# A nanobody against a Capnocytophaga TonB-dependent receptor

A phenylalanine sat at the very end of our target's chain, with the side chains of a nanobody gathered around it. The target was a TonB-dependent receptor from Capnocytophaga, or possibly one domain of it. Every structure and binding effect here was computed, not measured.

Here is the target: MKNLIFTLLATFFTIISYAQLKDPNGNLISHYPKFDKCKDVTEEEAALCFKTQLNKFINRHFIYPKKAKEKGLQGKAIVSFCINAQGKVEIINVSATDKIFEENARRLIEKLPQLIPAEENGTPTPIMFAYPINYTLGNNF

And the starting nanobody: QLQLVESGGGLVQAGGSMRLSCAASRNVNLYIAGWHRQAPGKQRELVAKIINGEIYYADSVKGRFTISRDNTKNTVYLQMNSLKVEDTAVYYCAARVSKVTGVYWGQGTQVTVSS

Structure prediction before any mutation:
């Protein structure tokens, strides 16, 4: 039986058609969290806008750790974080194959700006994400 | 999860042309998109890529192949002209969504160039 945390990880990077996010009680999360650039998009476009802006943020701010690069060290991290009801990022946990990657991944996600929070039935609500980061050299094919 | 679906492969005579298409399952900003190929008994090799708007071609295909991208259709193309028997391979679409994702691969499409 699939772990709920693992399911949320997979859902974060899959195609979301009309944002079928639900809380554990089955209540529909009616609005995706939004970067400011996404404030005026329709809700049909909101999940795509969020993922696009998140990817742009990652591409702008990610730097492979220098000491890891020099040693040829590769690995993975998973950052569990919340966008709280005020739209602020809170780190829940960082799991990584090496402490160098834990520190890099934490600092990267902590740079996220305040977002427009998700909503459940019109009320701002926290939502949790698990964000995987692959530390791979030479994958720029 | 991003899905990549190739189409357009098949049989073509040497000297002919063929266009491969790679449709992405959703409209996302791709960090890298490109084509690889694997001939029987050989290692997979890069054919062409687009990274940050810059285009690279392997020497073996330069001047004959053209990579392009249509963002409105979420599709990456490989136009292959002046095909040679040596171009016979399975062609794979590949993409990275960001600097922190791995490479997403399509299932591949066979291109066979007959003399």
């Amino acid at each position: 039986m699939k772990n709920l945390i693992f399911t949320l990880l997979a859902t974060f990077f899959t195609i979301i058609s009309y944002a079928q996010l639900k809380d554990p009680n089955g209540n529909l999360i009616s609005h995706y969290p939004k970067f400011d650039k996404c404030k005026d998009v329709t809700e049909e476009e909101a999940a795509l806008c969020f993922k696009t802006q998140l990817n742009k943020f990652i591409n702008r701010h990610f730097i492979y750790p220098k000491k890891a690069k020099e040693k040829g060290l590769q690995g993975k991290a998973i950052v569990s974080f919340c966008i709280n009801a005020q739209g602020k990022v809170e780190i829940i946990n960082v799991s990584a194959t090496d402490k160098i990657f834990e520190e890099n991944a934490r600092r990267l996600i902590e740079k996220l700006p305040q977002l427009i929070p998700a909503e459940e039935n019109g009320t701002p609500t926290p939502i949790m994400f698990a964000y995987p980061i692959n530390y791979t050299l030479g994958n720029n094919f | 999860q991003l899905q990549l679906v190739e189409s357009g492969g098949g049989l073509v005579q040497a000297g002919g042309s063929m266009r491969l298409s790679c449709a992405a399952s959703r409209n996302v900003n791709l960090y890298i998109a490109g084509w690889h190929r694997q001939a029987p008994g050989k290692q997979r090799e890069l054919v062409a890529k687009i990274i940050n708007g810059e285009i690279y071609y392997a020497d073996s295909v330069k001047g004959r192949f053209t990579i392009s991208r249509d963002n409105t259709k979420n599709t990456v193309y490989l136009q292959m002209n002046s095909l040679k028997v040596e171009d016979t391979a399975v062609y794979y679409c590949a993409a990275r969504v960001s600097k922190v994702t791995g490479v997403y691969w399509g299932q591949g499409t066979q291109v066979t160039v007959s003399s």

Numbering runs sequentially along each chain, not by an antibody scheme. That phenylalanine, target F141, initially met binder I32, H36, L46, K49, A94 and V103. The binder's CDR3 loop also lay against a target helix carrying N55, I58 and N59, and a target strand from Y131 to N134. All mutations were in the binder, and the starting design was our first lead.

1. The T101->D mutant, in CDR3, was predicted to bind worse than the start. The threonine had only grazed target N134, yet with aspartate the binder could not be placed reliably. So light a contact did not explain the loss.

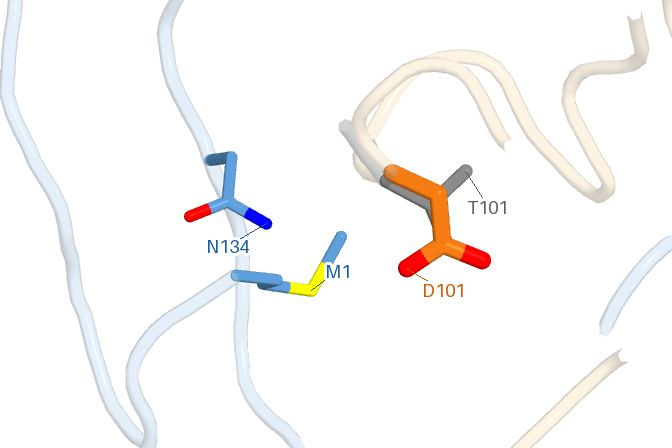
T101->D is shown with target N134, with the old side chain gray, the new one orange and target residues blue. The close-ups each come from a single predicted structure, whose polar contacts are dashed; only those that persist from model to model count as bonds in the text.

2. With K99->P/V100->T, both in CDR3, the predicted grip loosened. K99 had hydrogen-bonded with target N59 and leaned on target F62. V100 had nestled among target I58, F62, Y131 and I133 while pairing its backbone with target N134. No dependable pose emerged. Proline restricts the backbone, and threonine brings a hydroxyl into a greasy patch, so either could have been responsible.

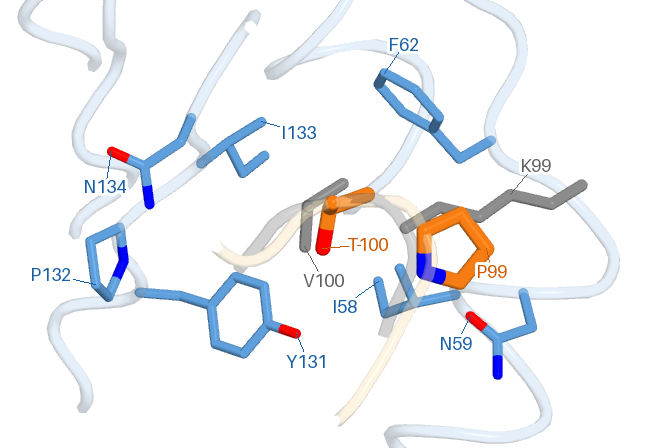
K99->P/V100->T is overlaid on the earlier pose, near target I58, N59, F62 and Y131 to N134.

3. K99->R alone reduced modelled engagement relative to the current lead, and left the pose uncertain. Arginine kept the positive charge, so lysine's fit against target N59 and F62 probably depended on its slender, flexible shape.

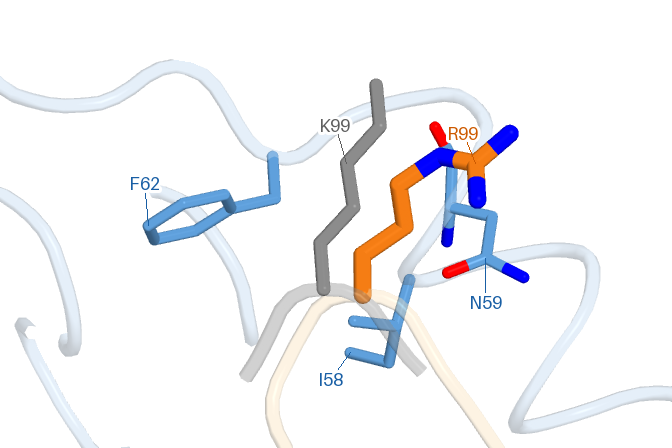
K99->R is overlaid on the earlier pose, beside target I58, N59 and F62.

4. R26->M/V100->Q made the binder a looser partner in the prediction. Methionine removed a CDR1 positive charge close to target K51, while glutamine put a polar amide where valine had met the hydrophobic patch. I suspect the glutamine, but no trustworthy complex resulted and neither mutation was tried alone.

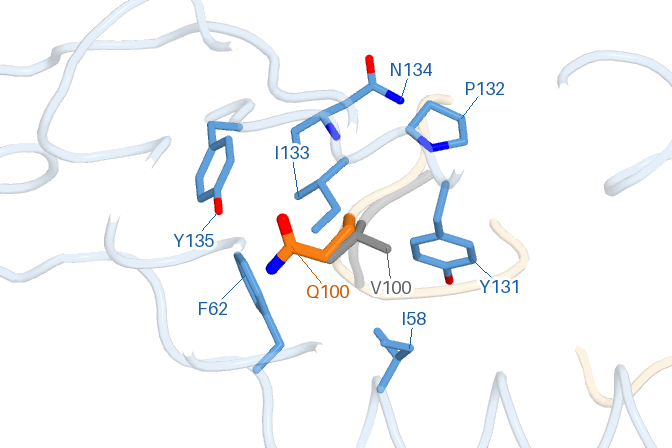
V100->Q is overlaid on the earlier pose, among target I58, F62, Y131 and I133.

5. The V97->E/G102->P mutant, in CDR3, was predicted to bind far better. Valine had rested on target N55, whereas glutamate formed a salt bridge with target K51. Glycine had only brushed target N134 and N139, whereas proline settled against N134 and may have stiffened the loop. Binder R96 also gained a hydrogen bond to the backbone of target F141, and binder S98 now met target N55. I cannot divide the credit, and both mutations went forward in the current lead.

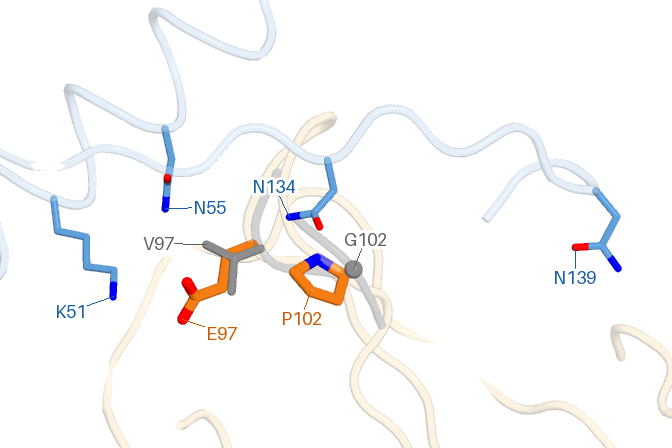
V97->E/G102->P is shown with target K51, N55, N134 and N139.

6. With Y31->K/V103->R, the computed grip loosened sharply. Y31, in CDR1, had lain against target N59, and V103, in CDR3, against target F141. The mutant found no convincing placement, perhaps because long, charged side chains were poor substitutes for those packing surfaces.

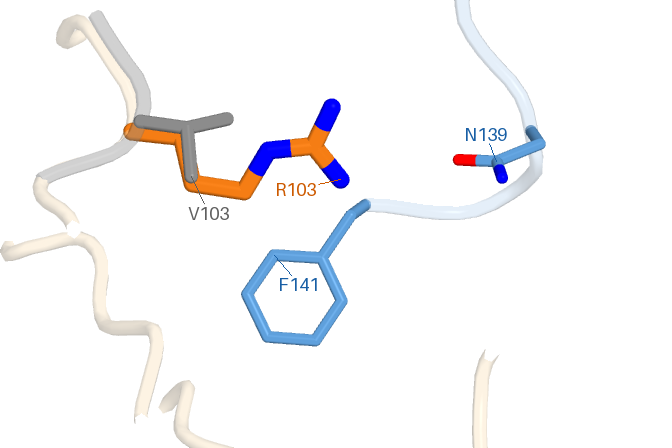
V103->R is overlaid on the earlier pose, beside target N139 and F141.

7. S98->Y, in CDR3, greatly reduced predicted engagement. Serine had sat against N55 on the target helix, and with tyrosine the pose became unreliable. There was probably too little room for an aromatic ring.

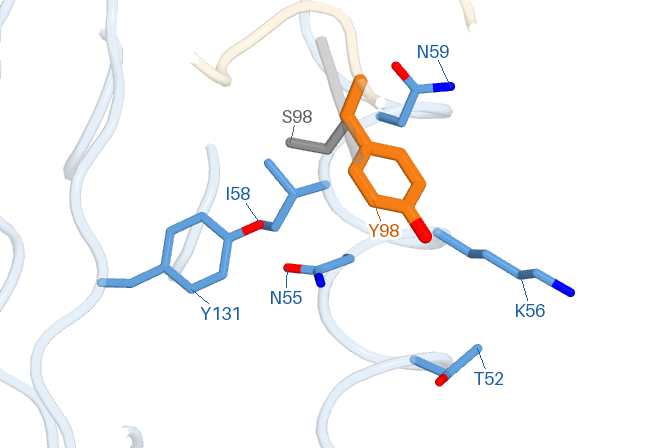
S98->Y is shown with target N55, I58, N59 and Y131.

8. V103->I made the binder a tighter partner in the model. Like valine, isoleucine pressed on target F141, and its extra carbon may have improved the fit. The pose shifted too: binder L30, I32 and L46 picked up target T52, N59 and N140, respectively. Binder N27 and Y31 let go of target L48 and N59, and binder R26 moved away from the like charge of target K51. I103 joined the current lead.

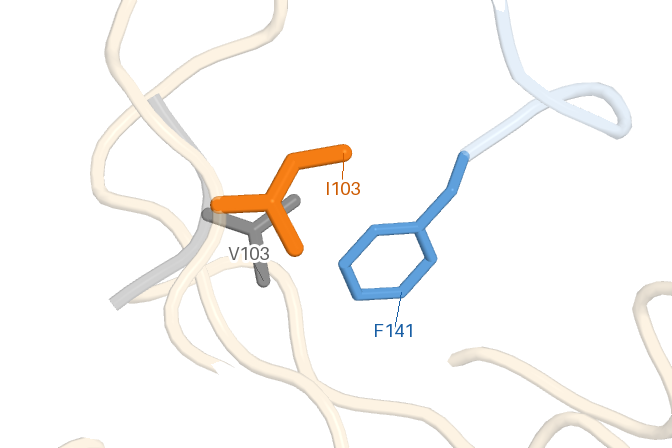
V103->I is shown beside target F141.

9. The I32->Q/K99->N mutant was predicted to bind far worse. I32, in CDR1, had spanned target N59 and F141, while K99 had held target N59 and F62. No clear pose remained. Glutamine may have been too polar, or asparagine too short.

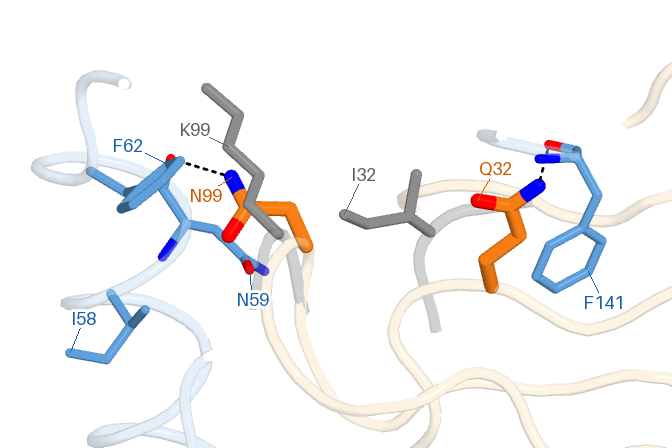
I32->Q/K99->N is shown with target I58, N59, F62 and F141.

10. With G34->K/I103->G, the modelled grip slackened greatly. The new CDR1 lysine lay against target F141, which G34 had scarcely reached, but glycine at 103 all but gave up that residue. The binder shifted, separating its H36 from target F141 and its I32 from target N59, and returning its R26 toward target K51. Lysine's new contact apparently could not make up for these changes.

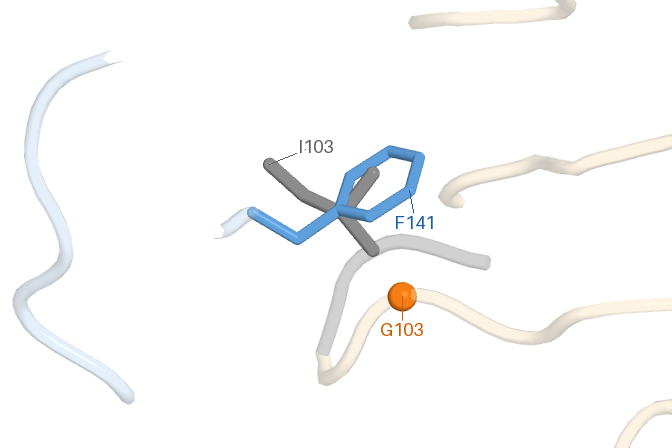
I103->G is shown beside target F141.

11. I55->L/K99->R cut computed engagement severely and gave no reliable complex. I55, in CDR2, had made no lasting target contact. Suspicion therefore fell on replacing the lysine beside target N59 and F62, particularly as arginine had already fared worse alone.

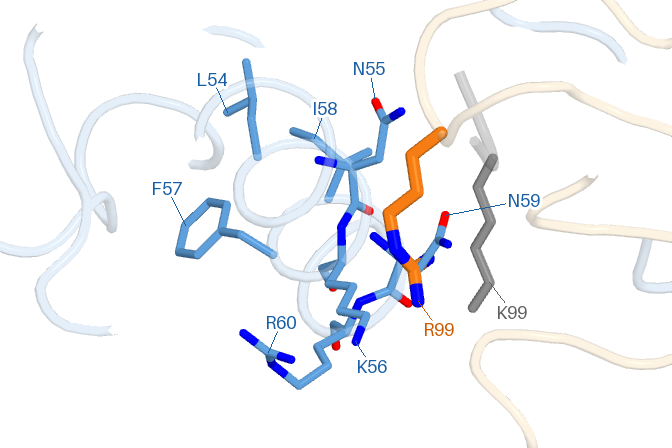
K99->R is overlaid on the earlier pose, along target L54 to R60.

12. G34->M produced a much looser predicted partner. Glycine had skimmed target F141, and methionine merely skimmed target N140. The pose moved, and binder L30, I32 and H36 lost target T52, N59 and F141, respectively. The same losses had accompanied lysine here, suggesting that long side chains crowded the site.

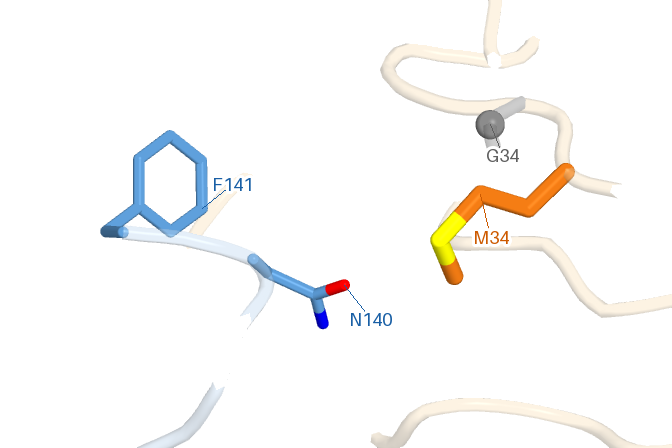
G34->M is shown with target N140 and F141.

13. The E97->T/S98->D mutant was expected to bind far worse. Threonine removed the charge that had paired with target K51, while aspartate put one where serine had fitted against target N55 and I58. The pose was unresolved, but an acid one position along seemed to be no replacement for the salt bridge.

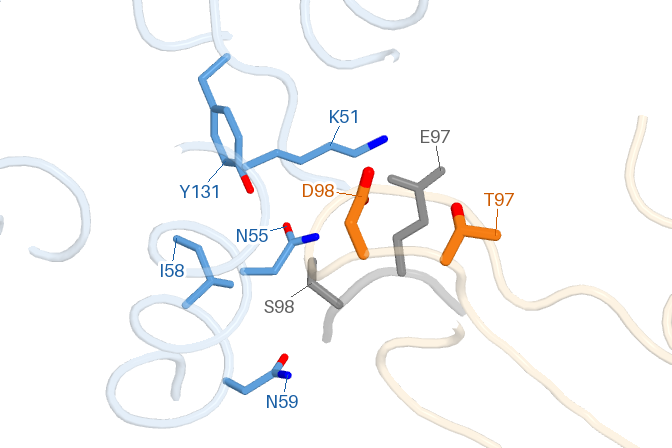
E97->T/S98->D is overlaid on the earlier pose, near target K51, N55 and I58.

14. With T101->S, the predicted grip weakened. Both residues only grazed target N134, but binder I32 lost target N59, and binder N52 lost its packing and hydrogen bond with target K56. Since aspartate had also fared worse, threonine's branched shape may have helped set the loop.

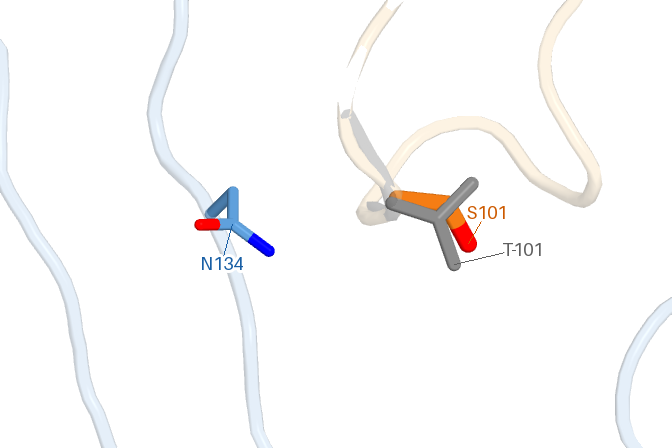
T101->S is shown beside target N134.

15. A33->Q, in CDR1, improved modelled engagement. Alanine and glutamine alike made only glancing contact with target F141, so the contacts did not explain the gain. Q33 was carried into the current lead.

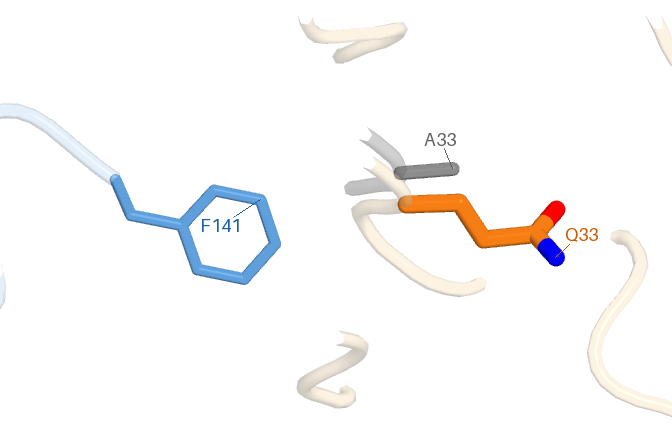
A33->Q is shown beside target F141.

16. Y104->W left the binder an essentially unchanged partner in the prediction. Neither aromatic residue at this CDR3 position made steady contact with the target, and the current lead kept its tyrosine.

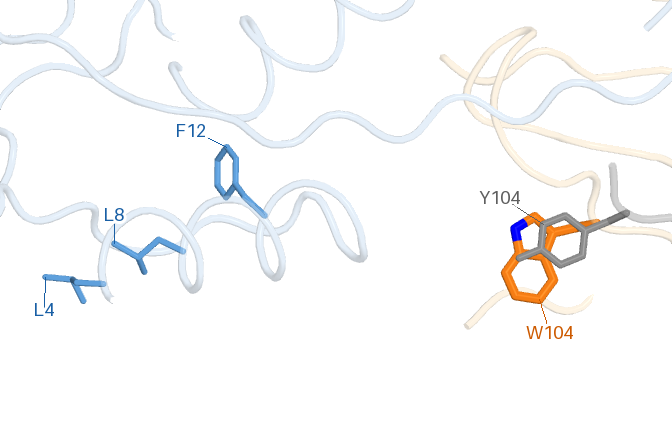
Y104->W is shown with target L4, L8 and F12.

17. The K49->T/K99->H mutant was predicted to bind far worse. K49, in CDR2, had hydrogen-bonded to the backbone of target N140 and flanked target F141, while K99 had engaged target N59 and F62. The mutant could not be positioned with confidence. Either replacement may have lacked lysine's reach.

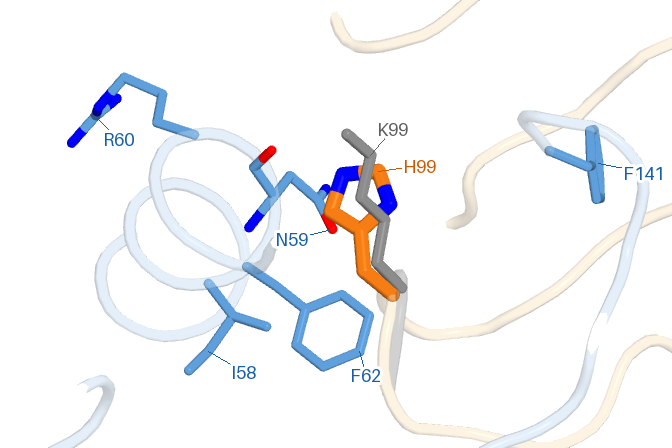
K99->H is overlaid on the earlier pose, near target I58, N59, R60 and F62.

The best design overall was mutant 15, carrying A33->Q/V97->E/G102->P/V103->I. It was predicted to bind far better than the start, with a confidently modelled interface.

Here is its sequence: QLQLVESGGGLVQAGGSMRLSCAASRNVNLYIQGWHRQAPGKQRELVAKIINGEIYYADSVKGRFTISRDNTKNTVYLQMNSLKVEDTAVYYCAARESKVTPIYWGQGTQVTVSS

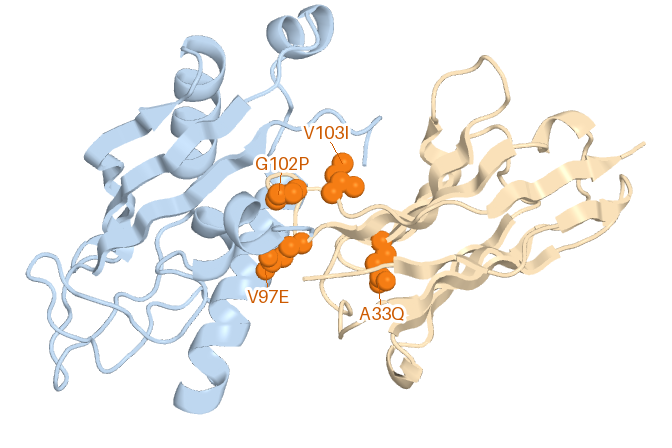
The whole final complex is shown with the target pale blue, the binder pale orange and the side chains that differ from the start as orange spheres.

So what did this target want? Around target F141, the predictions favored a largely hydrophobic cradle of binder I32, H36, A94 and I103, with binder K49 and R96 hydrogen-bonding to the target backbone. Isoleucine was preferred to valine at 103.

Along the target's helix and strand, they favored lysine at binder 99 against target N59 and F62, and a compact hydrophobic valine at 100, its backbone paired with target N134. They also favored glutamate at 97, facing target K51, together with proline at 102. Threonine at 101 and glutamine at 33 were preferred despite little direct contact.

The predictions argued against bulk at binder 34 and 98, and against even a conservative replacement of lysine 99. Less certainly, because those mutations came in pairs, they argued against giving up the hydrophobic side chains at binder 32, 100 and 103.